A surface that mixes exposed hydrophobic groups with positive charges poses a double problem for a binder, which must cover the former without burying the latter unpaired. The site studied here, on a FeoA-like domain-containing protein from Planctomycetota associated with ferrous iron transport, was such a surface, formed from strands, loops and a helix. The binder was a nanobody. No experimental measurements were used; all structures and outcomes are computational predictions.

Target sequence: MVNSVVSLKTLLPGQFGEVFRLEGRPEDIHRLEEFGLGRGTRIEMFRAGNPCIVRMGSNKVCLRLDRALDVLVRSVG

Starting nanobody: QVQLVESGGGLAQAGGSLRLSCAASGRTSSISIMAWFRQPPGKEREFVAAGLWSGDYTYYADSVKGRFTISRDNAKNTVYLQMNSLKPEDTAVYYCAAIGIGNFDGPEGYDYWGQGTQVTVSS

In silico complex, binder last:
């Protein structure tokens, strides 16, 4: 039985994920946390692509994700 | 380093049109979003419009939606704000702004700003 943990960038527009883990250099992780992308945060893929736009409540954040910086989420629909 | 320079401001009559330009120079490859903000007399700077540097996503404040259009000329590293159906309440200093990553629907998230261009709409 596998819980679906995927890269945020694989979500389709309108899908939600819950932040499971941030991957990257410590300074980049801290910056993402300052944007509000901490573990347990529910986020919506608002605009897919790279850069992508995600929504957390009323806030929208533009992100560039790659092999060196990624956000892993549990898909919640 | 990114430098932004606005132009195209001026005087317009209500119902008229103006087109603002924002020329970007420097390390423009670091830009993800370009935006326009404005500061009406005696008020705080407020969001107007934003778009992906790639040009395929745009987002507008409700007060300008349907009247203002943000666009980009890829060849010139220039972003435009086409302002139609102007109203006296559109009078403000208009600022161009840019961000690489982060929050983009408020001014606090933007890394780079122009000096501003005055737009005045008379009744």
């Amino acid at each position: 039985m596998v819980n679906s943990v995927v890269s945020l960038k694989t979500l389709l527009p309108g899908q939600f994920g819950e932040v499971f883990r941030l991957e990257g250099r410590p300074e980049d992780i801290h910056r993402l946390e300052e944007f509000g992308l901490g573990r347990g945060t529910r986020i919506e893929m608002f605009r897919a692509g790279n850069p992508c736009i995600v929504r957390m409540g009323s806030n929208k954040v533009c992100l560039r994700l790659d092999r060196a910086l990624d956000v892993l989420v549990r898909s919640v629909g | 380093q990114v430098q932004l320079v606005e132009s195209g401001g001026g005087l317009a009559q209500a119902g008229g049109s103006l087109r603002l330009s924002c020329a970007a120079s420097g390390r423009t490859s670091s830009i993800s979003i370009m935006a326009w903000f404005r500061q009406p007399p005696g008020k705080e700077r407020e969001f107007v419009a934003a778009g992906l540097w790639s040009g395929d996503y745009t987002y507008y404040a409700d007060s300008v939606k349907g009247r203002f259009t943000i666009s980009r000329d890829n060849a010139k590293n220039t972003v435009y704000l086409q302002m139609n159906s102007l109203k006296p309440e559109d009078t403000a200093v208009y600022y161009c702004a840019a961000i690489g990553i982060g929050n983009f629907d408020g001014p606090e998230g933007y890394d780079y700003w122009g000096q501003g261009t005055q737009v005045t709409v008379s009744s």

Residues are numbered sequentially along each chain, without an antibody numbering scheme, and all changes were made in the binder. Initially, its CDR1 loop met target P51, C62 and R64, CDR2 met target F46, R47 and I53, and CDR3 lay along target K60 to R64 and reached the helical R31.

## Trial 1: S32K

Introducing S32K in CDR1 was predicted to lower binding. The serine had rested against target P51 and hydrogen-bonded to R64, whereas the lysine variant could not be placed reliably. A long cationic side chain probably suited this spot beside an arginine poorly, and serine was retained.

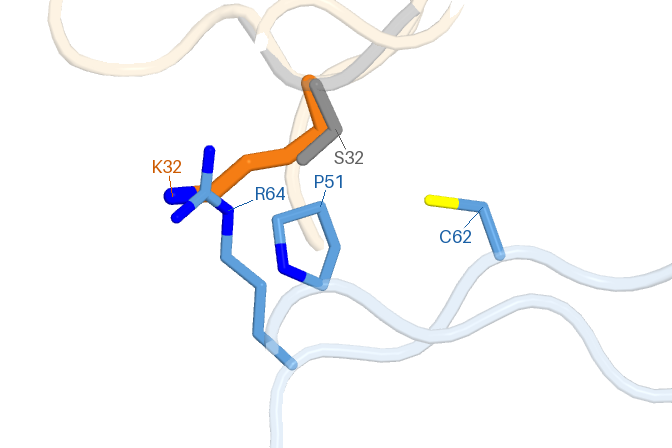
S32K overlaid on the earlier pose near target P51, C62 and R64, with the old side chain gray, the new one orange and target residues blue. These views use one predicted model apiece and draw its polar contacts as dashes; the discussion ignores those that don't recur across predictions.

## Trial 2: F104L

With F104L applied to CDR3, computed binding stayed about level. Phenylalanine had covered target I53, K60, V61 and C62. Leucine kept I53 and K60 and formed a backbone hydrogen bond with K60, which may have offset its smaller footprint. The change was not adopted.

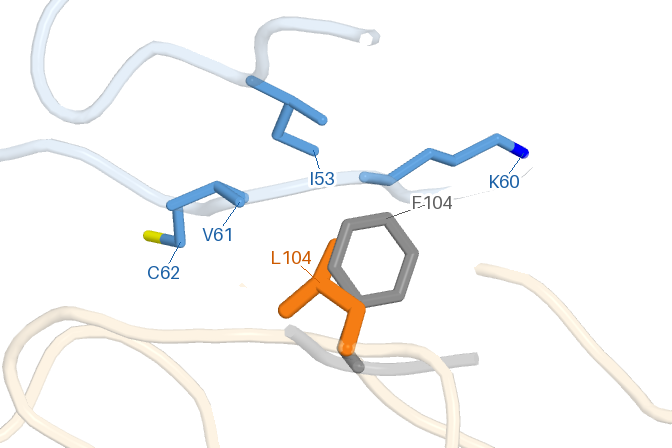
F104L beside target I53, K60, V61 and C62.

## Trial 3: Y59D, I101Q and N103L

Next came Y59D in CDR2 with I101Q and N103L in CDR3, which together helped predicted binding. Q101 gave up isoleucine's contact with target R31 and the packing against R64, but stayed on L63 and hydrogen-bonded to the R64 backbone. L103 settled against target F35, which asparagine had only grazed, while position 59 remained marginal to target K60.

Elsewhere, binder Y57 and the G109 backbone gained hydrogen bonds to target K60 and R31, respectively, and binder I31 lost its backbone bond to R64. Pairing an amide with backbone and a leucine with an aromatic ring was chemically plausible, although no single change could be credited. This became the best design so far.

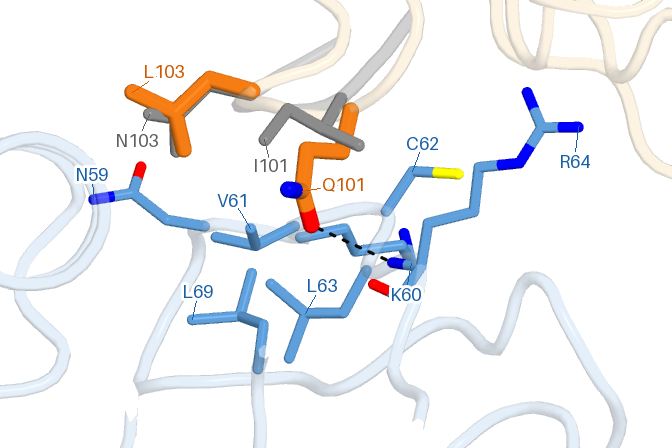
I101Q and N103L along target N59 to R64.

## Trial 4: L103H

L103H was expected to weaken binding greatly. Leucine's contact with target F35 gave way to a complex with no dependable arrangement. The more polar, rigid imidazole was presumably a poor substitute against that ring, so leucine stayed.

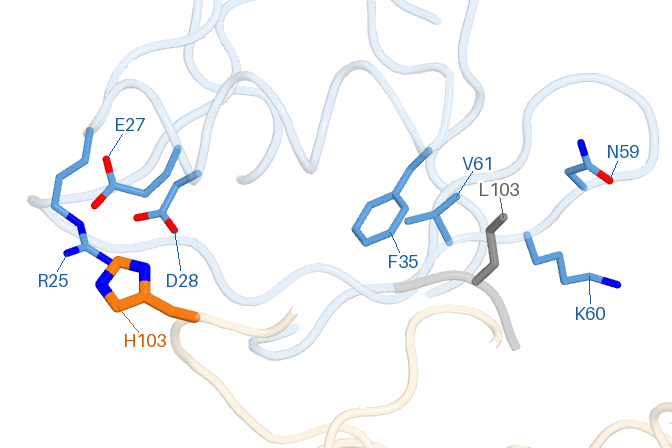
L103H overlaid on the earlier pose near target F35, N59, K60 and V61.

## Trial 5: S30L, G55E and G102R

S30L, G55E and G102R, one in each CDR, sharply weakened modelled binding and were discarded. S30 and G102 had made backbone hydrogen bonds with target R64 and C62, and G55 had skimmed R47. No trustworthy pose remained. Arginine may have crowded the close backbone approach at 102, but its effect was not isolated.

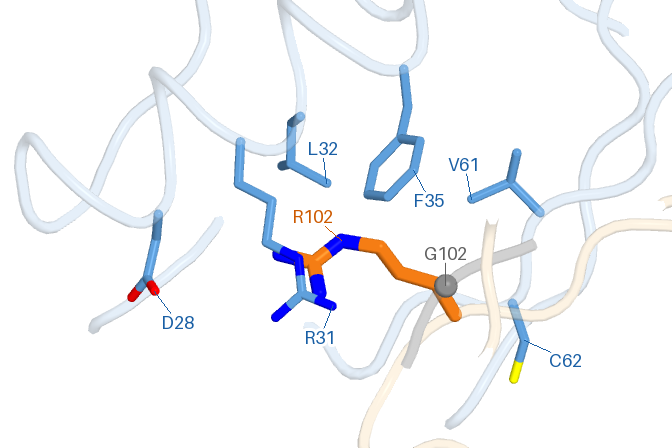
G102R among target D28, R31, F35, V61 and C62.

## Trial 6: S32W

Introducing S32W lowered predicted binding severely, and the change was rejected. The model could no longer position the binder with confidence. The indole was probably too bulky for the space serine occupied between target P51 and R64.

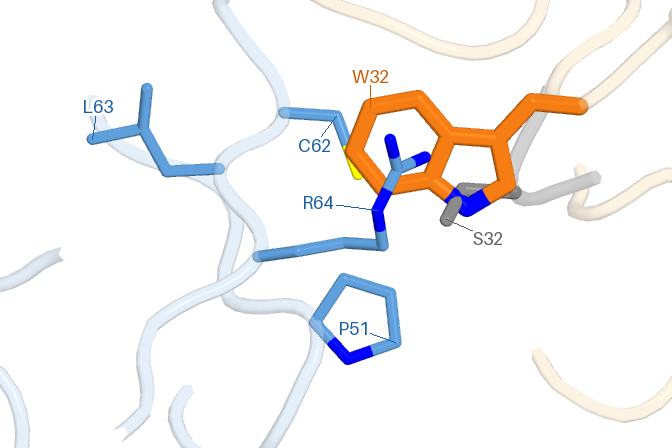
S32W near target P51, C62, L63 and R64.

## Trial 7: F104G

When F104G was applied, computed binding fell steeply. The ring had lain against target I53, K60 and C62, and without it no convincing complex emerged. Since leucine had been tolerated, the position appeared to need hydrophobic bulk, though not necessarily a ring. Glycine was not kept.

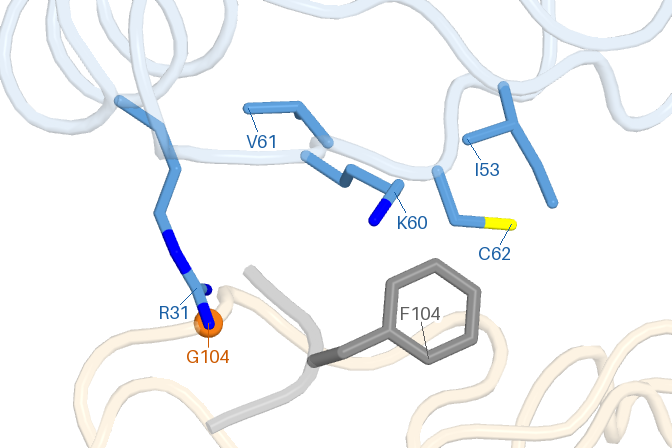
F104G overlaid on the earlier pose near target I53, K60, V61 and C62.

## Trial 8: Y57I

The next change, Y57I in CDR2, badly hurt predicted binding and was dropped. Tyrosine had spanned target F46, R47 and I53 and hydrogen-bonded to K60; the isoleucine variant's placement was uncertain. A shorter aliphatic group presumably could not replace the broad ring and its hydroxyl.

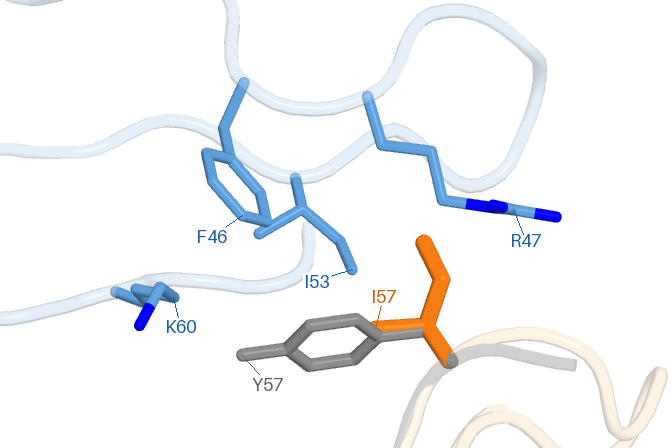
Y57I overlaid on the earlier pose near target F46, R47, I53 and K60.

## Trial 9: S30N, G102M and F104Y

S30N, G102M and F104Y were together expected to weaken binding greatly, and none was retained. The original residues had supplied backbone bonds to target R64 and C62 and cover for I53, but the variant gave no reliable geometry. Crowding at 102 was again possible, as was a poorly accommodated hydroxyl at 104.

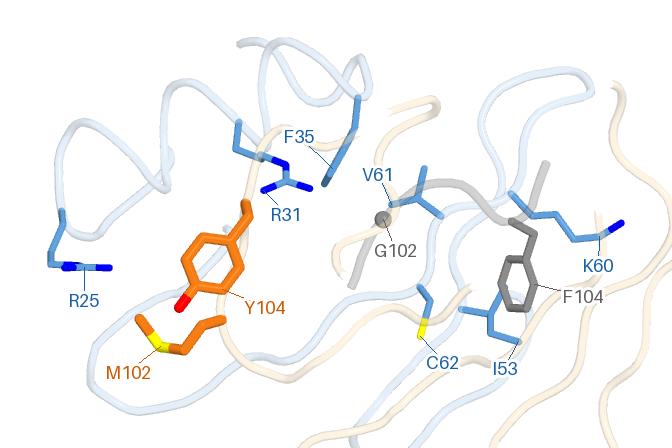
G102M and F104Y overlaid on the earlier pose near target F35, I53, K60, V61 and C62.

## Trial 10: I99T

I99T in CDR3 strengthened modelled binding and gave the new best design so far. Isoleucine had made no steady target contact, threonine only brushed target R31, and the backbone bond from binder G109 to R31 disappeared. These contacts did not explain the gain.

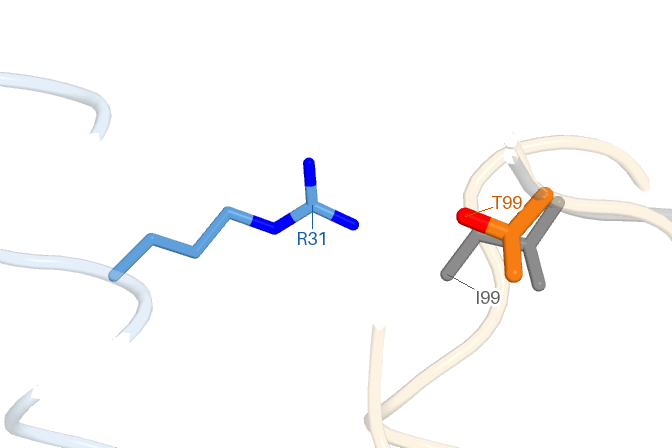
I99T near target R31.

## Trial 11: F104I

Introducing F104I raised predicted binding. By this stage, phenylalanine lay against target I53 and K60, with a backbone bond to K60. Isoleucine preserved these interactions and added V61 and C62, suggesting that its β-branched shape fitted the strand surface more closely. Binder S30 regained a backbone bond to target R64 and L103 reached target N59, while Y57 lost its bond to K60. The change was carried forward.

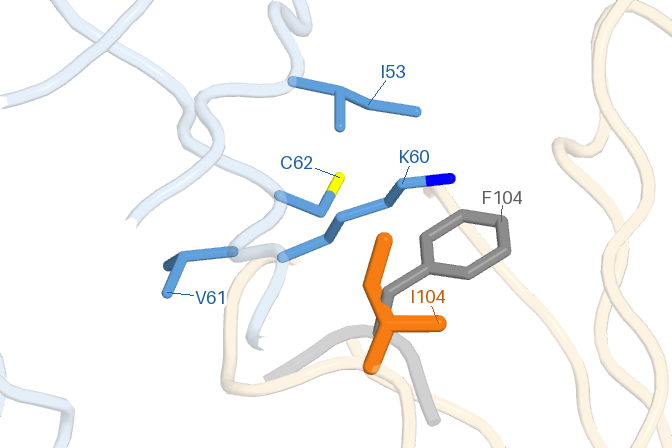
F104I against target I53, K60, V61 and C62.

## Trial 12: G109R

With G109R applied to CDR3, computed binding went down. Glycine had lain at the fringe of target R31 and F35. Arginine reached F35 but brought positive charge close to R31, and binder D111 lost its salt bridge to that residue. Binder Q101 and L103 gained contacts, but I104 withdrew from target V61 and C62. Repulsion and loop displacement probably outweighed the gains, and glycine stayed.

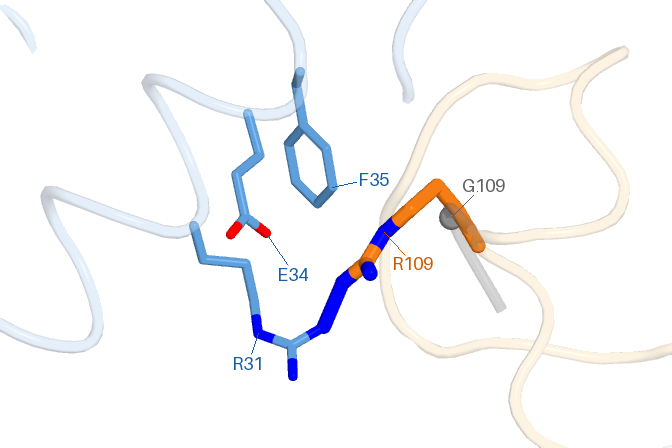
G109R near target R31, E34 and F35.

## Trial 13: L52W, Q101E and I104L

The following set, L52W in CDR2 with Q101E and I104L, hurt predicted binding considerably and was set aside. W52 exchanged leucine's contact with target R47 for P51 and C62, while keeping I53. E101 still bonded to the target R64 backbone but left L63 and sat near the like-charged target D28. L104 lost target V61.

New contacts from binder Y57 to target R47 and binder D105 to the K60 backbone did not compensate. Repulsion at 101 was a plausible cause, though inseparable from the other changes.

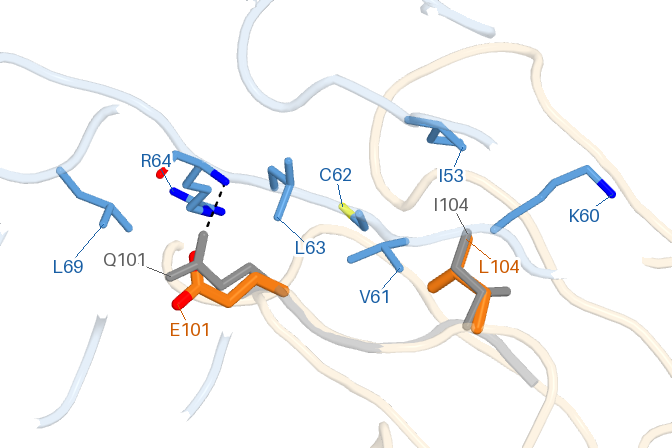
Q101E and I104L beside target I53 and K60 to R64.

## Trial 14: D56E

D56E in CDR2 was expected to leave binding about as it was. Aspartate had formed a salt bridge with target R47, which the longer glutamate scarcely reached. This suggested that the bridge contributed little on balance. Aspartate was kept.

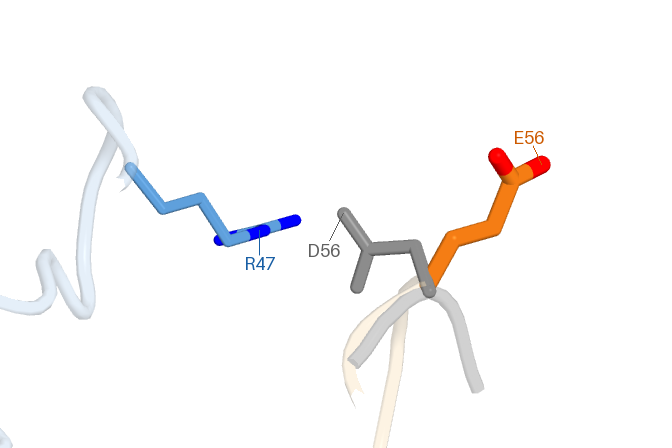
D56E beside target R47.

## Trial 15: G109L

G109L weakened modelled binding and was not adopted. Leucine engaged target F35, which glycine had only skirted, and binder Q101 also reached that ring. However, binder L103 lost F35, and I104 again lost target V61 and C62. As charged and neutral replacements had both disturbed I104, added bulk seemed the shared problem.

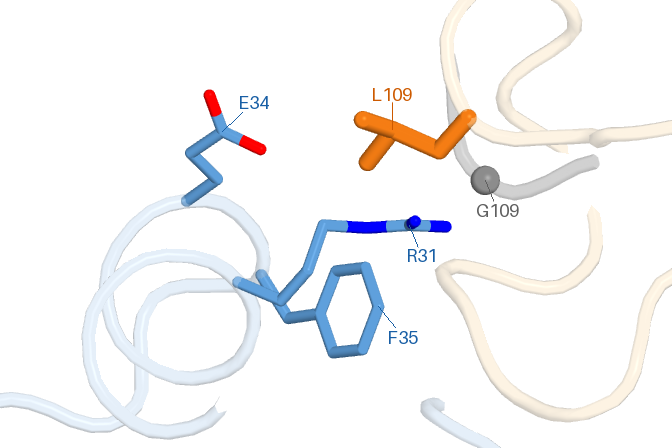
G109L near target R31, E34 and F35.

## Trial 16: S32D

Introducing S32D was predicted to lower binding. Aspartate kept serine's contact with target P51 and replaced its hydrogen bond to R64 with a salt bridge, but binder S29 lost its backbone bond to R64. The ion pair apparently did not repay this disruption and the cost of desolvating a carboxylate. Serine remained.

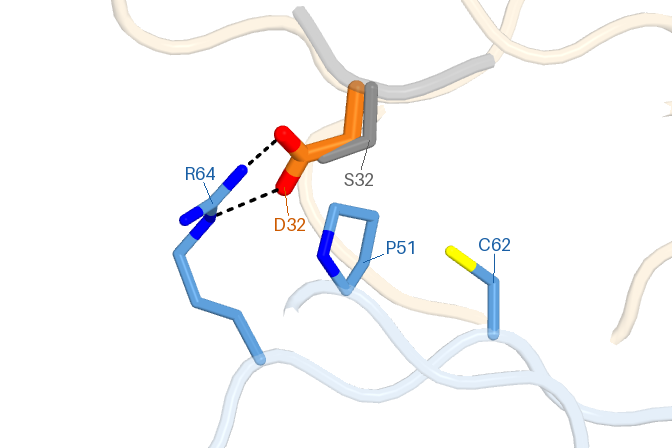
S32D beside target P51, C62 and R64.

## Trial 17: S32F, I33T and L103A

When S32F, I33T and L103A were applied, computed binding dropped sharply, and the set was rejected. F32 leaned on target P51 and R64 without serine's hydrogen bond, and binder S29 and S30 lost their backbone bonds to R64. T33 largely relinquished isoleucine's contact with target C62, while A103 lost leucine's hold on target F35 and N59. Both polar and hydrophobic contacts had thinned, so the cost could not be apportioned.

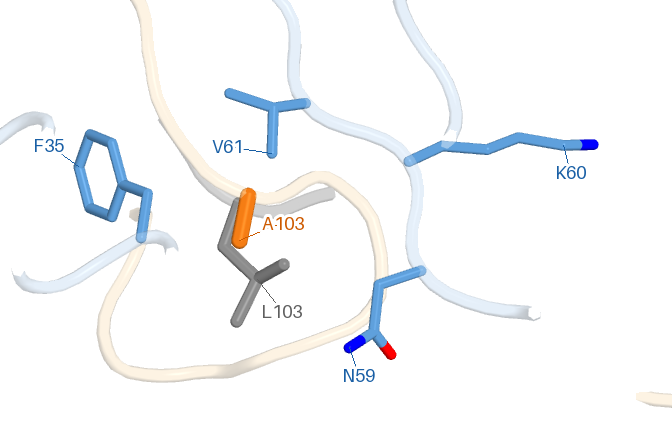
L103A near target F35, N59, K60 and V61.

## Trial 18: S29D, G102S and I104V

Then came S29D, G102S and I104V, which greatly hurt predicted binding and were discarded. The replaced residues had made backbone bonds to target R64, C62 and K60, respectively, and the variant's pose was unresolved. Every replacement of G102 had fared badly, but always alongside other changes, so a need for glycine remained an inference.

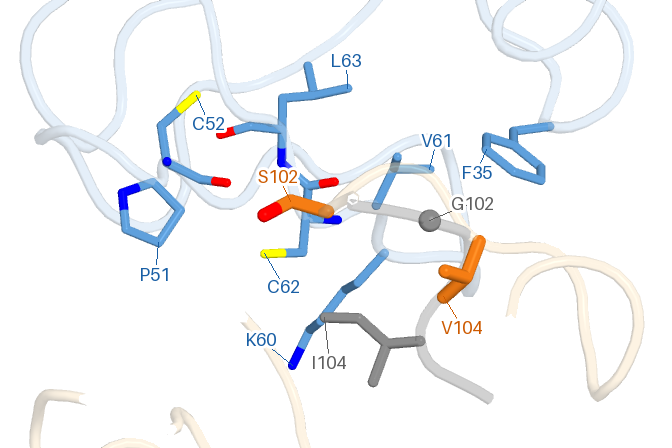
G102S and I104V overlaid on the earlier pose near target F35, K60, V61 and C62.

## The resulting design

The best design overall came from trial 11 and carried Y59D, I99T, I101Q, N103L and F104I. Its predicted binding was far better than that of the starting nanobody, although the interface was modelled with only moderate confidence.

Final sequence: QVQLVESGGGLAQAGGSLRLSCAASGRTSSISIMAWFRQPPGKEREFVAAGLWSGDYTDYADSVKGRFTISRDNAKNTVYLQMNSLKPEDTAVYYCAATGQGLIDGPEGYDYWGQGTQVTVSS

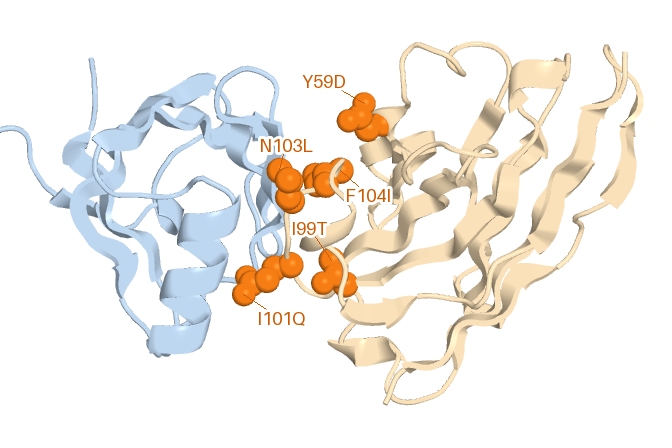
The final complex, with the target pale blue, the binder pale orange and side chains that differ from the start as orange spheres.

## What the target favored

The predictions favored a CDR3 lying closely along the target strand, with backbone hydrogen bonds from G102 to target C62 and from I104 to K60. Position 104 needed hydrophobic bulk, with isoleucine the best tested, and 103 suited leucine against target F35. Neutral Q101 beside the target R64 backbone belonged to the favored combination, and threonine was preferred at 99 for unclear reasons.

In CDR1, the models favored a small, neutral hydrogen-bonding residue at 32, with the backbones of binder S29 and S30 holding target R64 and I33 covering C62. In CDR2, they favored tyrosine at 57 over target F46 and I53, supported by L52, while either acidic residue served at 56.

The predictions disfavored bulk or charge at 32, large side chains at 109, histidine at 103 and, less certainly, an acid at 101 or any side chain at 102. An added salt bridge or hydrophobic contact was not favored when it displaced interactions already in place.